# Substitutions in a nanobody against a *Terfezia boudieri* protein

A binder to this site had to cover nonpolar side chains interspersed with acidic and basic ones, and burying a charge is costly unless it finds a partner. The mostly helical site belongs to the fungal N-terminal domain-containing protein of *Terfezia boudieri* ATCC MYA-4762. All structures and binding effects described here were computed, and none was measured.

Target sequence: MVFGVGIGDILAVSRLALDVYSAYKDAPEDFRNISHEIKSLHIIVDRHKDNFRDKTLNMDEERQLREILQGCTNVLEDLDKLRIKYMSLGSAQGSSAEAIDRIKWSQENIVELRARLTSHTTLLNTFITR

Starting nanobody: QVQLQESGGGLVQPGGSLRLSCAASGFIISDYIVNWVRQAPGEGREWVSSIRDALDLIYYADSVKGRFTIARDNVKNTLYLLMDSLKSDDTAVYYCARLANKKGGHQTDDGSWGQGTQVTVSS

Co-folded model of the target and the binder:
């Protein structure tokens, strides 16, 4: 039997998004813009969580939702990892050159993650509104 | 006083294993994100692994994923790094680090590091 997507799976994504948003909103200025995009994912999931409480999905719909939620989880965890890596290197009292390289490295990596975040947020919103 | 004290480093042959420990005092280890960071001679610092506060999320650098395991003992207030399948590239000083919370005014709550423990992988 295929394991369905339950309200607990949706709530887990919502909680993760809120926690990662909370971490990013207090991050250095260059990271704050993505916090709004992370919060948008949280709002979308939270606003519609009750729509899925008693909803019966066919097998294709359950598969699609499971894949979308897994993608959301993956990008949120990658964002959390990036922030933690960035902050842990900063606490090591590096030179000015190391600080500049750290900021540049983080901005280059975050562009890909923002694209993935926006893509999965859009897929989820489209799924929910059908 | 916030203190982090690493131990367990040493000389080991390639393919060998080590367990590093980081005893924390002055704070509750489970309330913070705690990390392993390493630095090879003449190199910049490299993030190795992190364990997140109450969410129990664990992250690894690609270079160590599948070989290293981070663990936390909340009763002993101690962070561990279990290192298997060690390579010469793993030779470094390993530091235990807590993420800092920035506060206004005096800078008393900057990030905290231990003194480091040397790991040498040599045949």
């Amino acid at each position: 039997m295929v394991f369905g997507v339950g309200i607990g799976d949706i709530l887990a994504v919502s909680r993760l998004a809120l926690d990662v948003y909370s971490a990013y909103k207090d991050a250095p200025e260059d990271f704050r813009n993505i916090s709004h995009e992370i919060k948008s994912l949280h709002i979308i999931v939270d606003r519609h969580k009750d729509n899925f409480r008693d909803k019966t999905l066919n097998m294709d719909e359950e598969r699609q939702l499971r894949e979308i939620l897994q993608g959301c989880t993956n990008v949120l965890e990658d964002l959390d990892k990036l922030r933690i890596k960035y902050m842990s290197l900063g606490s090591a009292q590096g030179s000015s050159a190391e600080a500049i390289d750290r900021i540049k490295w983080s901005q280059e990596n975050i562009v890909e993650l923002r694209a993935r975040l926006t893509s999965h947020t859009t897929l989820l919103n489209t799924f929910i509104t059908r | 006083q916030v203190q982090l004290q690493e131990s367990g480093g040493g000389l080991v042959q390639p393919g060998g294993s080590l367990r590093l420990s980081c005893a924390a005092s002055g704070f509750i280890i489970s309330d913070y994100i705690v990390n392993w960071v390493r630095q090879a001679p003449g190199e910049g610092r490299e993030w190795v692994s992190s364990i997140r506060d109450a969410l129990d999320l664990i992250y690894y650098a690609d270079s160590v994923k599948g070989r290293f395991t981070i663990a936390r003992d909340n009763v002993k207030n101690t962070l561990y790094l279990l290192m298997d399948s060690l390579k010469s590239d793993d030779t470094a000083v390993y530091y235990c680090a807590r993420l800092a919370n920035k506060k206004g005014g005096h800078q008393t709550d900057d990030g905290s590091w231990g003194q480091g423990t040397q790991v040498t992988v040599s045949s």

Residues are numbered sequentially along each chain, without an antibody numbering scheme. Each step was made on the baseline, the best design up to that point, and compared with it.

## Step 1: His106Phe

His106, in the nanobody's CDR3, had no stable contact with the target. With phenylalanine there, the design was predicted to bind more tightly and became the baseline. The ring lay among target Tyr24, Ala27, Pro28, Phe31, Arg83 and Ile103, while nanobody Trp113 lost its hold on target Ser91. This largely nonpolar pocket probably suited phenylalanine better than the more polar histidine.

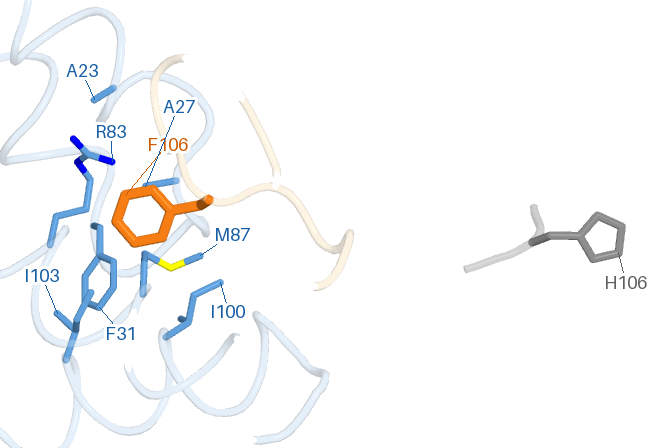
His106Phe, with the old side chain in gray, the new in orange and target residues, including Ala27, Phe31 and Arg83, in blue. Dashes in these pictures mark polar contacts in a single prediction; the description keeps to bonds found in a majority of the models.

## Step 2: Ala54Ile/Gly111Ser

Ala54 in CDR2 made no lasting contact, and Gly111 in CDR3 grazed target Ser91. Predicted binding was essentially unchanged, so the baseline stayed. Ile54 just reached target Asp19 and Ser111 did not engage, suggesting either small effects or opposing ones.

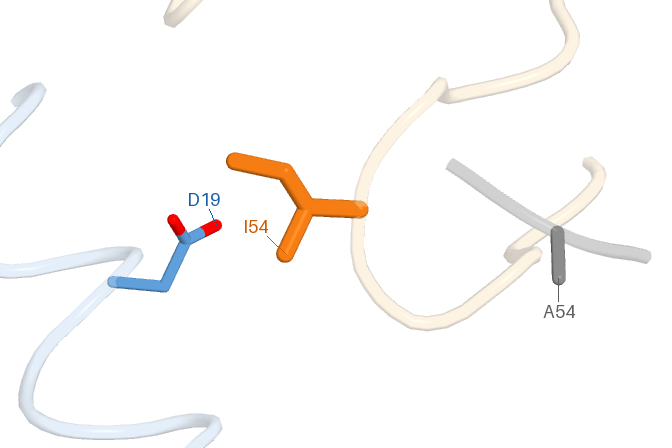
Ala54Ile beside target Asp19.

## Step 3: Arg52Ser

Arg52 in CDR2 formed salt bridges with target Asp19 and Asp80 and rested against Ile84, although it lay near the target's like-charged Arg83. The serine variant was predicted to bind far more weakly and was dropped. Ser52 hydrogen-bonded to Asp80, but a short, neutral side chain probably could not replace a positive charge spanning the aspartates.

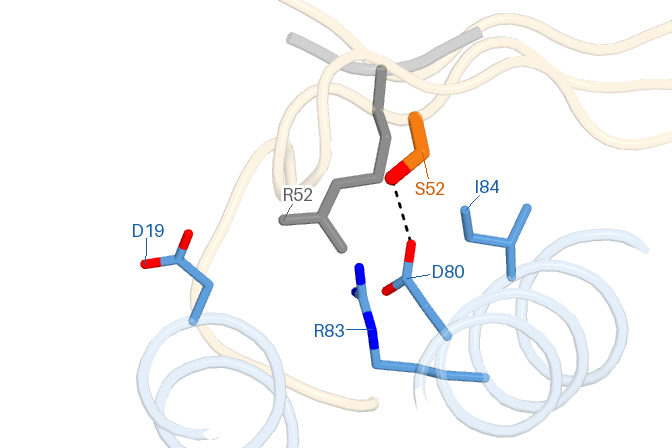
Arg52Ser with target Asp19, Asp80, Arg83 and Ile84.

## Step 4: Lys103Leu

Lys103 in CDR3 only brushed target Asp19, Ser22 and Arg83. Leucine gave a design predicted to bind much more weakly, and lysine was retained. Leu103 found no steady partner, the nanobody shifted, and contacts with target Ser88 and Leu89 disappeared. The lysine may have supplied attraction to Asp19 or supported the loop's shape, since its light contacts alone did not explain so large a loss.

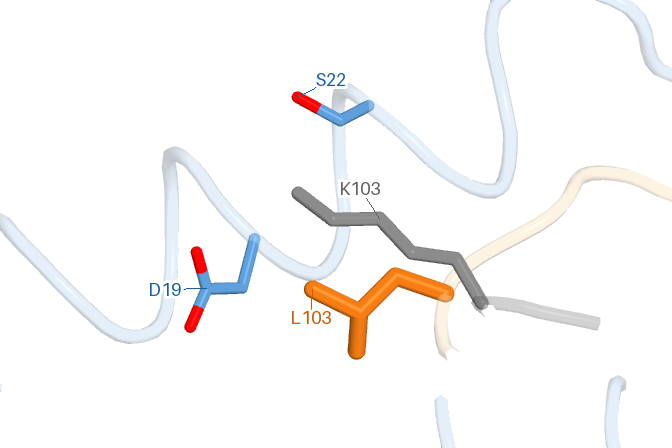
Lys103Leu near target Asp19 and Ser22.

## Step 5: Gly105Asn/Asp110Tyr

In CDR3, the Gly105 backbone hydrogen-bonded to target Arg83, while Asp110 had no regular partner. The variant was predicted to bind more weakly and was set aside. Tyr110 lay against target Met87 and Ser91, but Asn105 made only glancing contacts, without the hydrogen bond. Losing that bond may have outweighed the new packing, although neither substitution was tested alone.

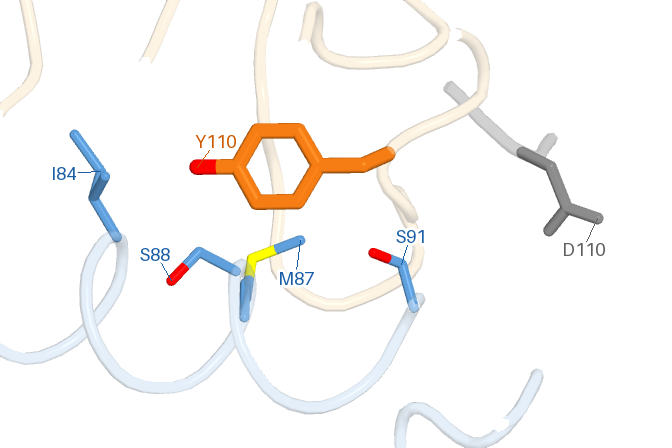
Asp110Tyr with target Ile84, Met87, Ser88 and Ser91.

## Step 6: Ile33Leu/Ala54Ile

Ile33 in CDR1 rested on target Ile84, and Ala54 in CDR2 lacked a stable contact. This design was predicted to bind more tightly, and both substitutions joined Phe106 in the baseline. In a shifted pose, Leu33 met target Asp80 as well as Ile84, and Ile54 lay along target Arg15, Leu16 and Asp19. Nanobody Arg52 and Leu55 also reached target Leu16 and Ala12, respectively. Broader packing across both helices plausibly explained the gain, which could not be assigned to either substitution alone.

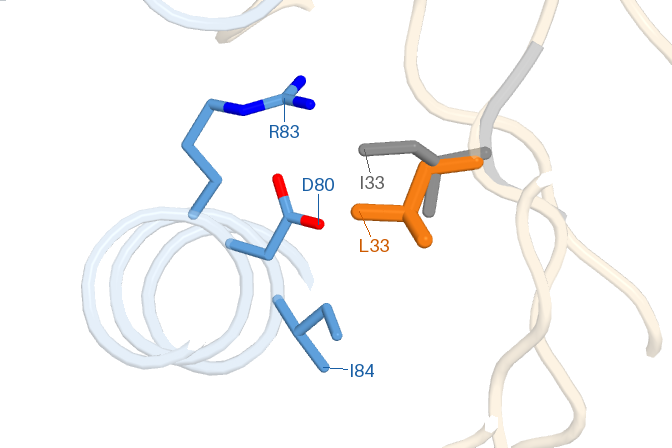
Ile33Leu with target Asp80, Arg83 and Ile84.

## Step 7: Asn35Ser/Asn101Lys

Asn35 in CDR1 contacted target Met87, and Asn101 in CDR3 skimmed target Asp19, Ser22, Ala23 and Arg83. The resulting nanobody was predicted to bind more weakly and was not kept. Ser35 only grazed target Ile84, and Lys101 made no persistent contact. Reduced coverage of Met87 or an altered CDR3 could have been responsible.

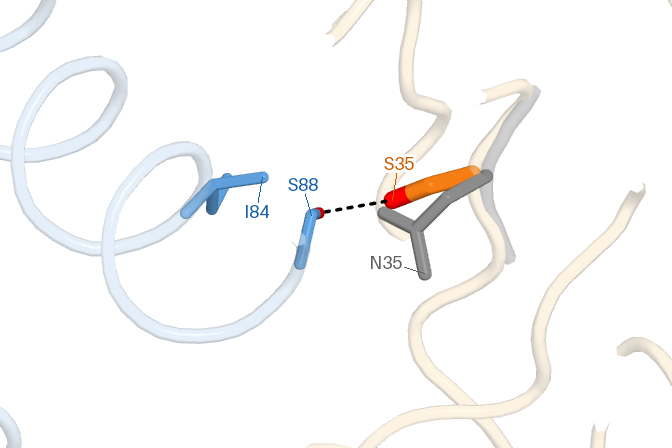
Asn35Ser near target Ile84 and Ser88.

## Step 8: Asn35Ser/Thr108Val

Nanobody Asn35 and Thr108, the latter in CDR3, both lay against target Met87. With both replaced, the design was predicted to bind more weakly, leaving the baseline unchanged. Ser35 had no steady contact, and Val108 sat against target Ser91 instead. Looser enclosure of the methionine was a possible cause.

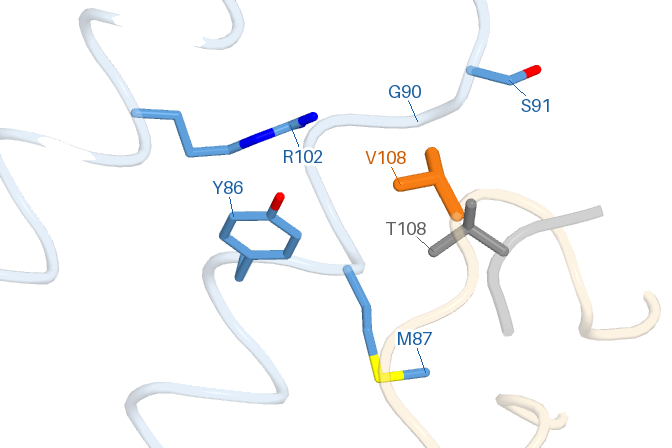
Thr108Val with target Tyr86, Met87, Gly90, Ser91 and Arg102.

## Step 9: Gln107Glu

Gln107 in CDR3 had no consistent contact with the target. The glutamate variant was predicted to bind far more weakly and was discarded. Glu107 lightly touched target Met87, and nanobody Leu33 lost contact with target Asp80, changes too small to explain the result. An added negative charge may have been unfavorable at a site bearing several acidic residues.

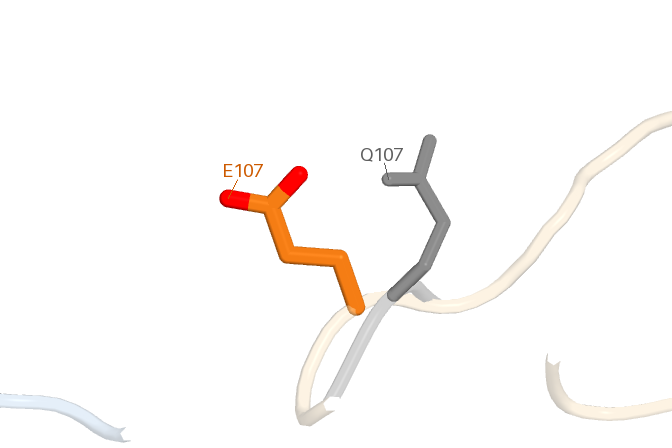
Gln107Glu, with no target residue close enough to be drawn.

## Step 10: Thr108Val

Nanobody Thr108, which contacted target Met87, was now replaced on its own. The design was predicted to bind more weakly, so threonine stayed. Val108 kept only marginal contact with Met87. Because the two side chains are similar in shape, the threonine hydroxyl may have helped position the loop. This substitution could also have contributed to the loss in step 8.

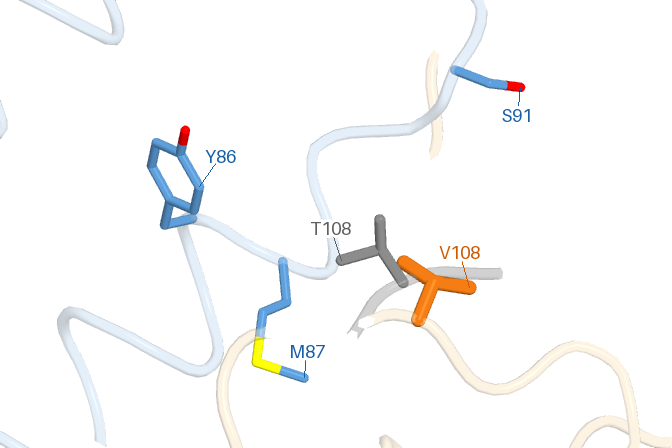
Thr108Val with target Tyr86, Met87 and Ser91.

## Step 11: Leu99Ile

Leu99 in CDR3 nestled against target Arg83, Ile84 and Met87. Its isomer produced a variant predicted to bind much more weakly, which was rejected. Ile99 scarcely reached Met87, the pose moved, and nanobody Gly105 lost its hydrogen bond to Arg83. Branching closer to the backbone probably spoiled a close fit, even though hydrophobicity was preserved.

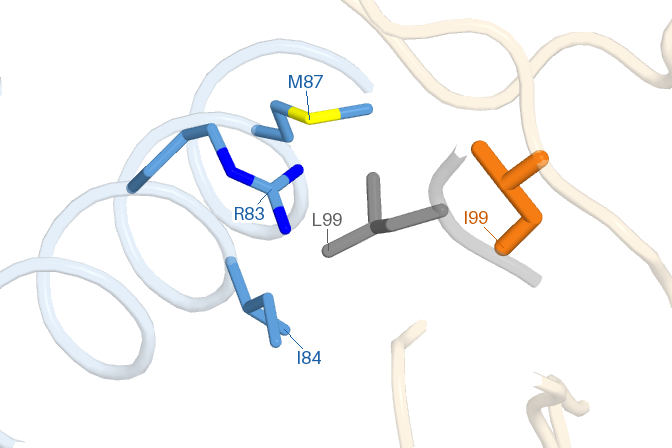
Leu99Ile with target Arg83, Ile84 and Met87.

## Step 12: Gly111Ser

In this baseline, nanobody Gly111 made no sustained target contact. With serine, the design was predicted to bind more weakly, and glycine remained. Ser111 was also unengaged, but nanobody Arg52 and Ile54 lost contact with target Leu16, suggesting an indirect effect through loop conformation. A similar cost might have masked a benefit from Ala54Ile in step 2, although the baseline differed.

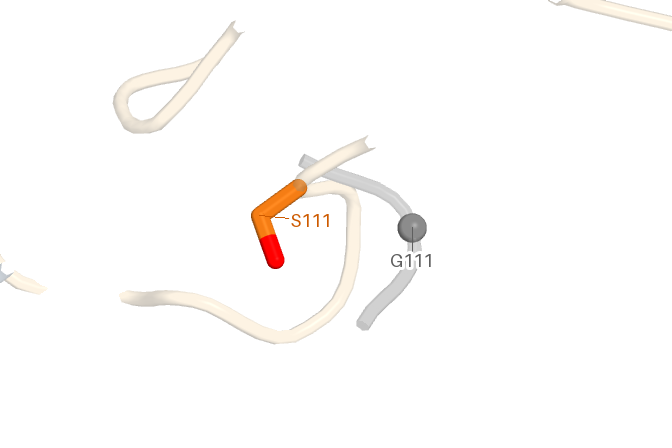
Gly111Ser, with no target residue near enough to show.

## Step 13: Leu57Glu/Phe106Arg

Leu57 in CDR2 lay against target Leu16 and Glu77, while nanobody Phe106 occupied the pocket around target Tyr24 and Phe31. The variant was predicted to bind far more weakly and was dropped. No reliable bound arrangement emerged, so new contacts could not be assigned. Either substitution might have been damaging, since each replaced a nonpolar side chain with a charge matching a nearby one on the target, Glu77 or Arg83.

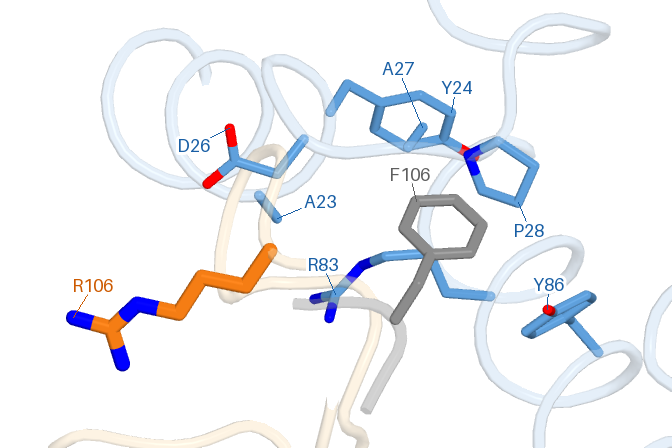
Phe106Arg laid onto the baseline pose, with target residues including Tyr24, Pro28, Arg83 and Tyr86.

## Step 14: Ala100Gly/Asn101Thr

In CDR3, the Ala100 backbone hydrogen-bonded to target Arg83, and Asn101 brushed target Asp19, Ser22, Ala23 and Arg83. This combination was predicted to bind more weakly and was not carried forward. Gly100 lacked the hydrogen bond and only grazed target Met87, while Thr101 had no lasting contact. Glycine may have loosened the loop, although removal of Asn101, shared with step 7, could also have mattered.

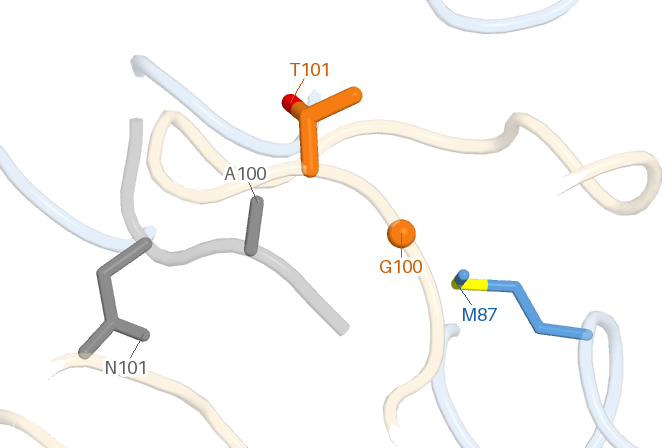
Ala100Gly/Asn101Thr near target Met87.

## Step 15: Ser50Lys

Ser50 in CDR2 made slight contact with target Ile84. The lysine variant was predicted to bind far more weakly, and the baseline stood. The variant could not be placed on the target with confidence. A long, charged side chain probably lacked room so close to the packing around Ile84.

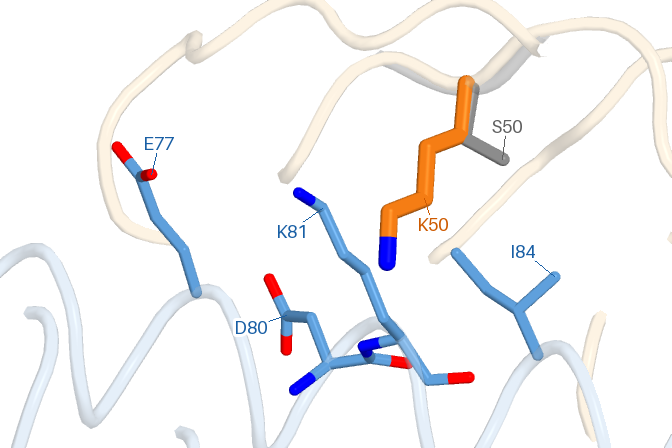
Ser50Lys laid onto the baseline pose, with target Glu77, Asp80, Lys81 and Ile84.

## Ile33Leu/Ala54Ile/His106Phe

The best design overall combined the substitutions of steps 1 and 6. It was predicted to bind far more tightly than the starting nanobody, and its interface was modelled with moderate confidence.

Final nanobody: QVQLQESGGGLVQPGGSLRLSCAASGFIISDYLVNWVRQAPGEGREWVSSIRDILDLIYYADSVKGRFTIARDNVKNTLYLLMDSLKSDDTAVYYCARLANKKGGFQTDDGSWGQGTQVTVSS

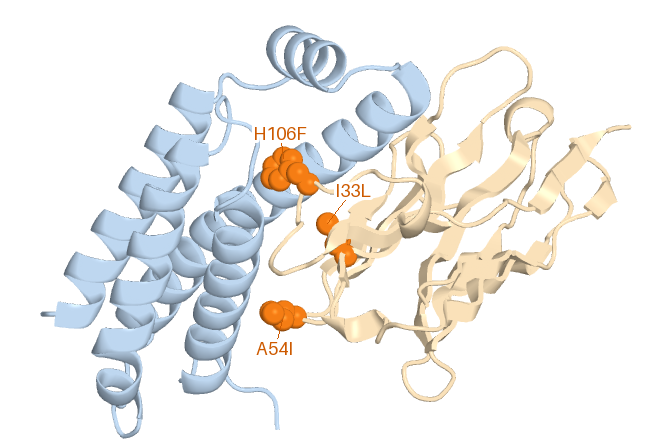
The whole final complex, with the target in pale blue, the nanobody in pale orange and its Leu33, Ile54 and Phe106 side chains as orange spheres.

## What the target wants from a binder

The predictions favored well-fitted nonpolar side chains around a few polar anchors. At nanobody position 106, an aromatic ring suited the pocket formed by target Tyr24, Ala27, Pro28, Phe31, Arg83 and Tyr86. Position 99 favored leucine over isoleucine against target Arg83, Ile84 and Met87, and nanobody Leu33 and Ile54 together extended the packing across both helices. Nanobody Trp47, Leu57, Tyr59 and Trp113 also lined the interface, but were not tested individually.

The clearest polar preference was for arginine at position 52, pairing with target Asp19 and Asp80. The predictions also favored designs that kept the backbone hydrogen bonds from nanobody Ala100 and Gly105 to target Arg83, and that held nanobody Asn35 and Thr108 against target Met87.

They argued against lysine at position 50, valine at 108, and the charged pair Glu57/Arg106 in the nanobody. They also favored leaving its Lys103, Gln107 and Gly111 in place: these CDR3 residues made little or no target contact, yet replacing each on its own weakened predicted binding.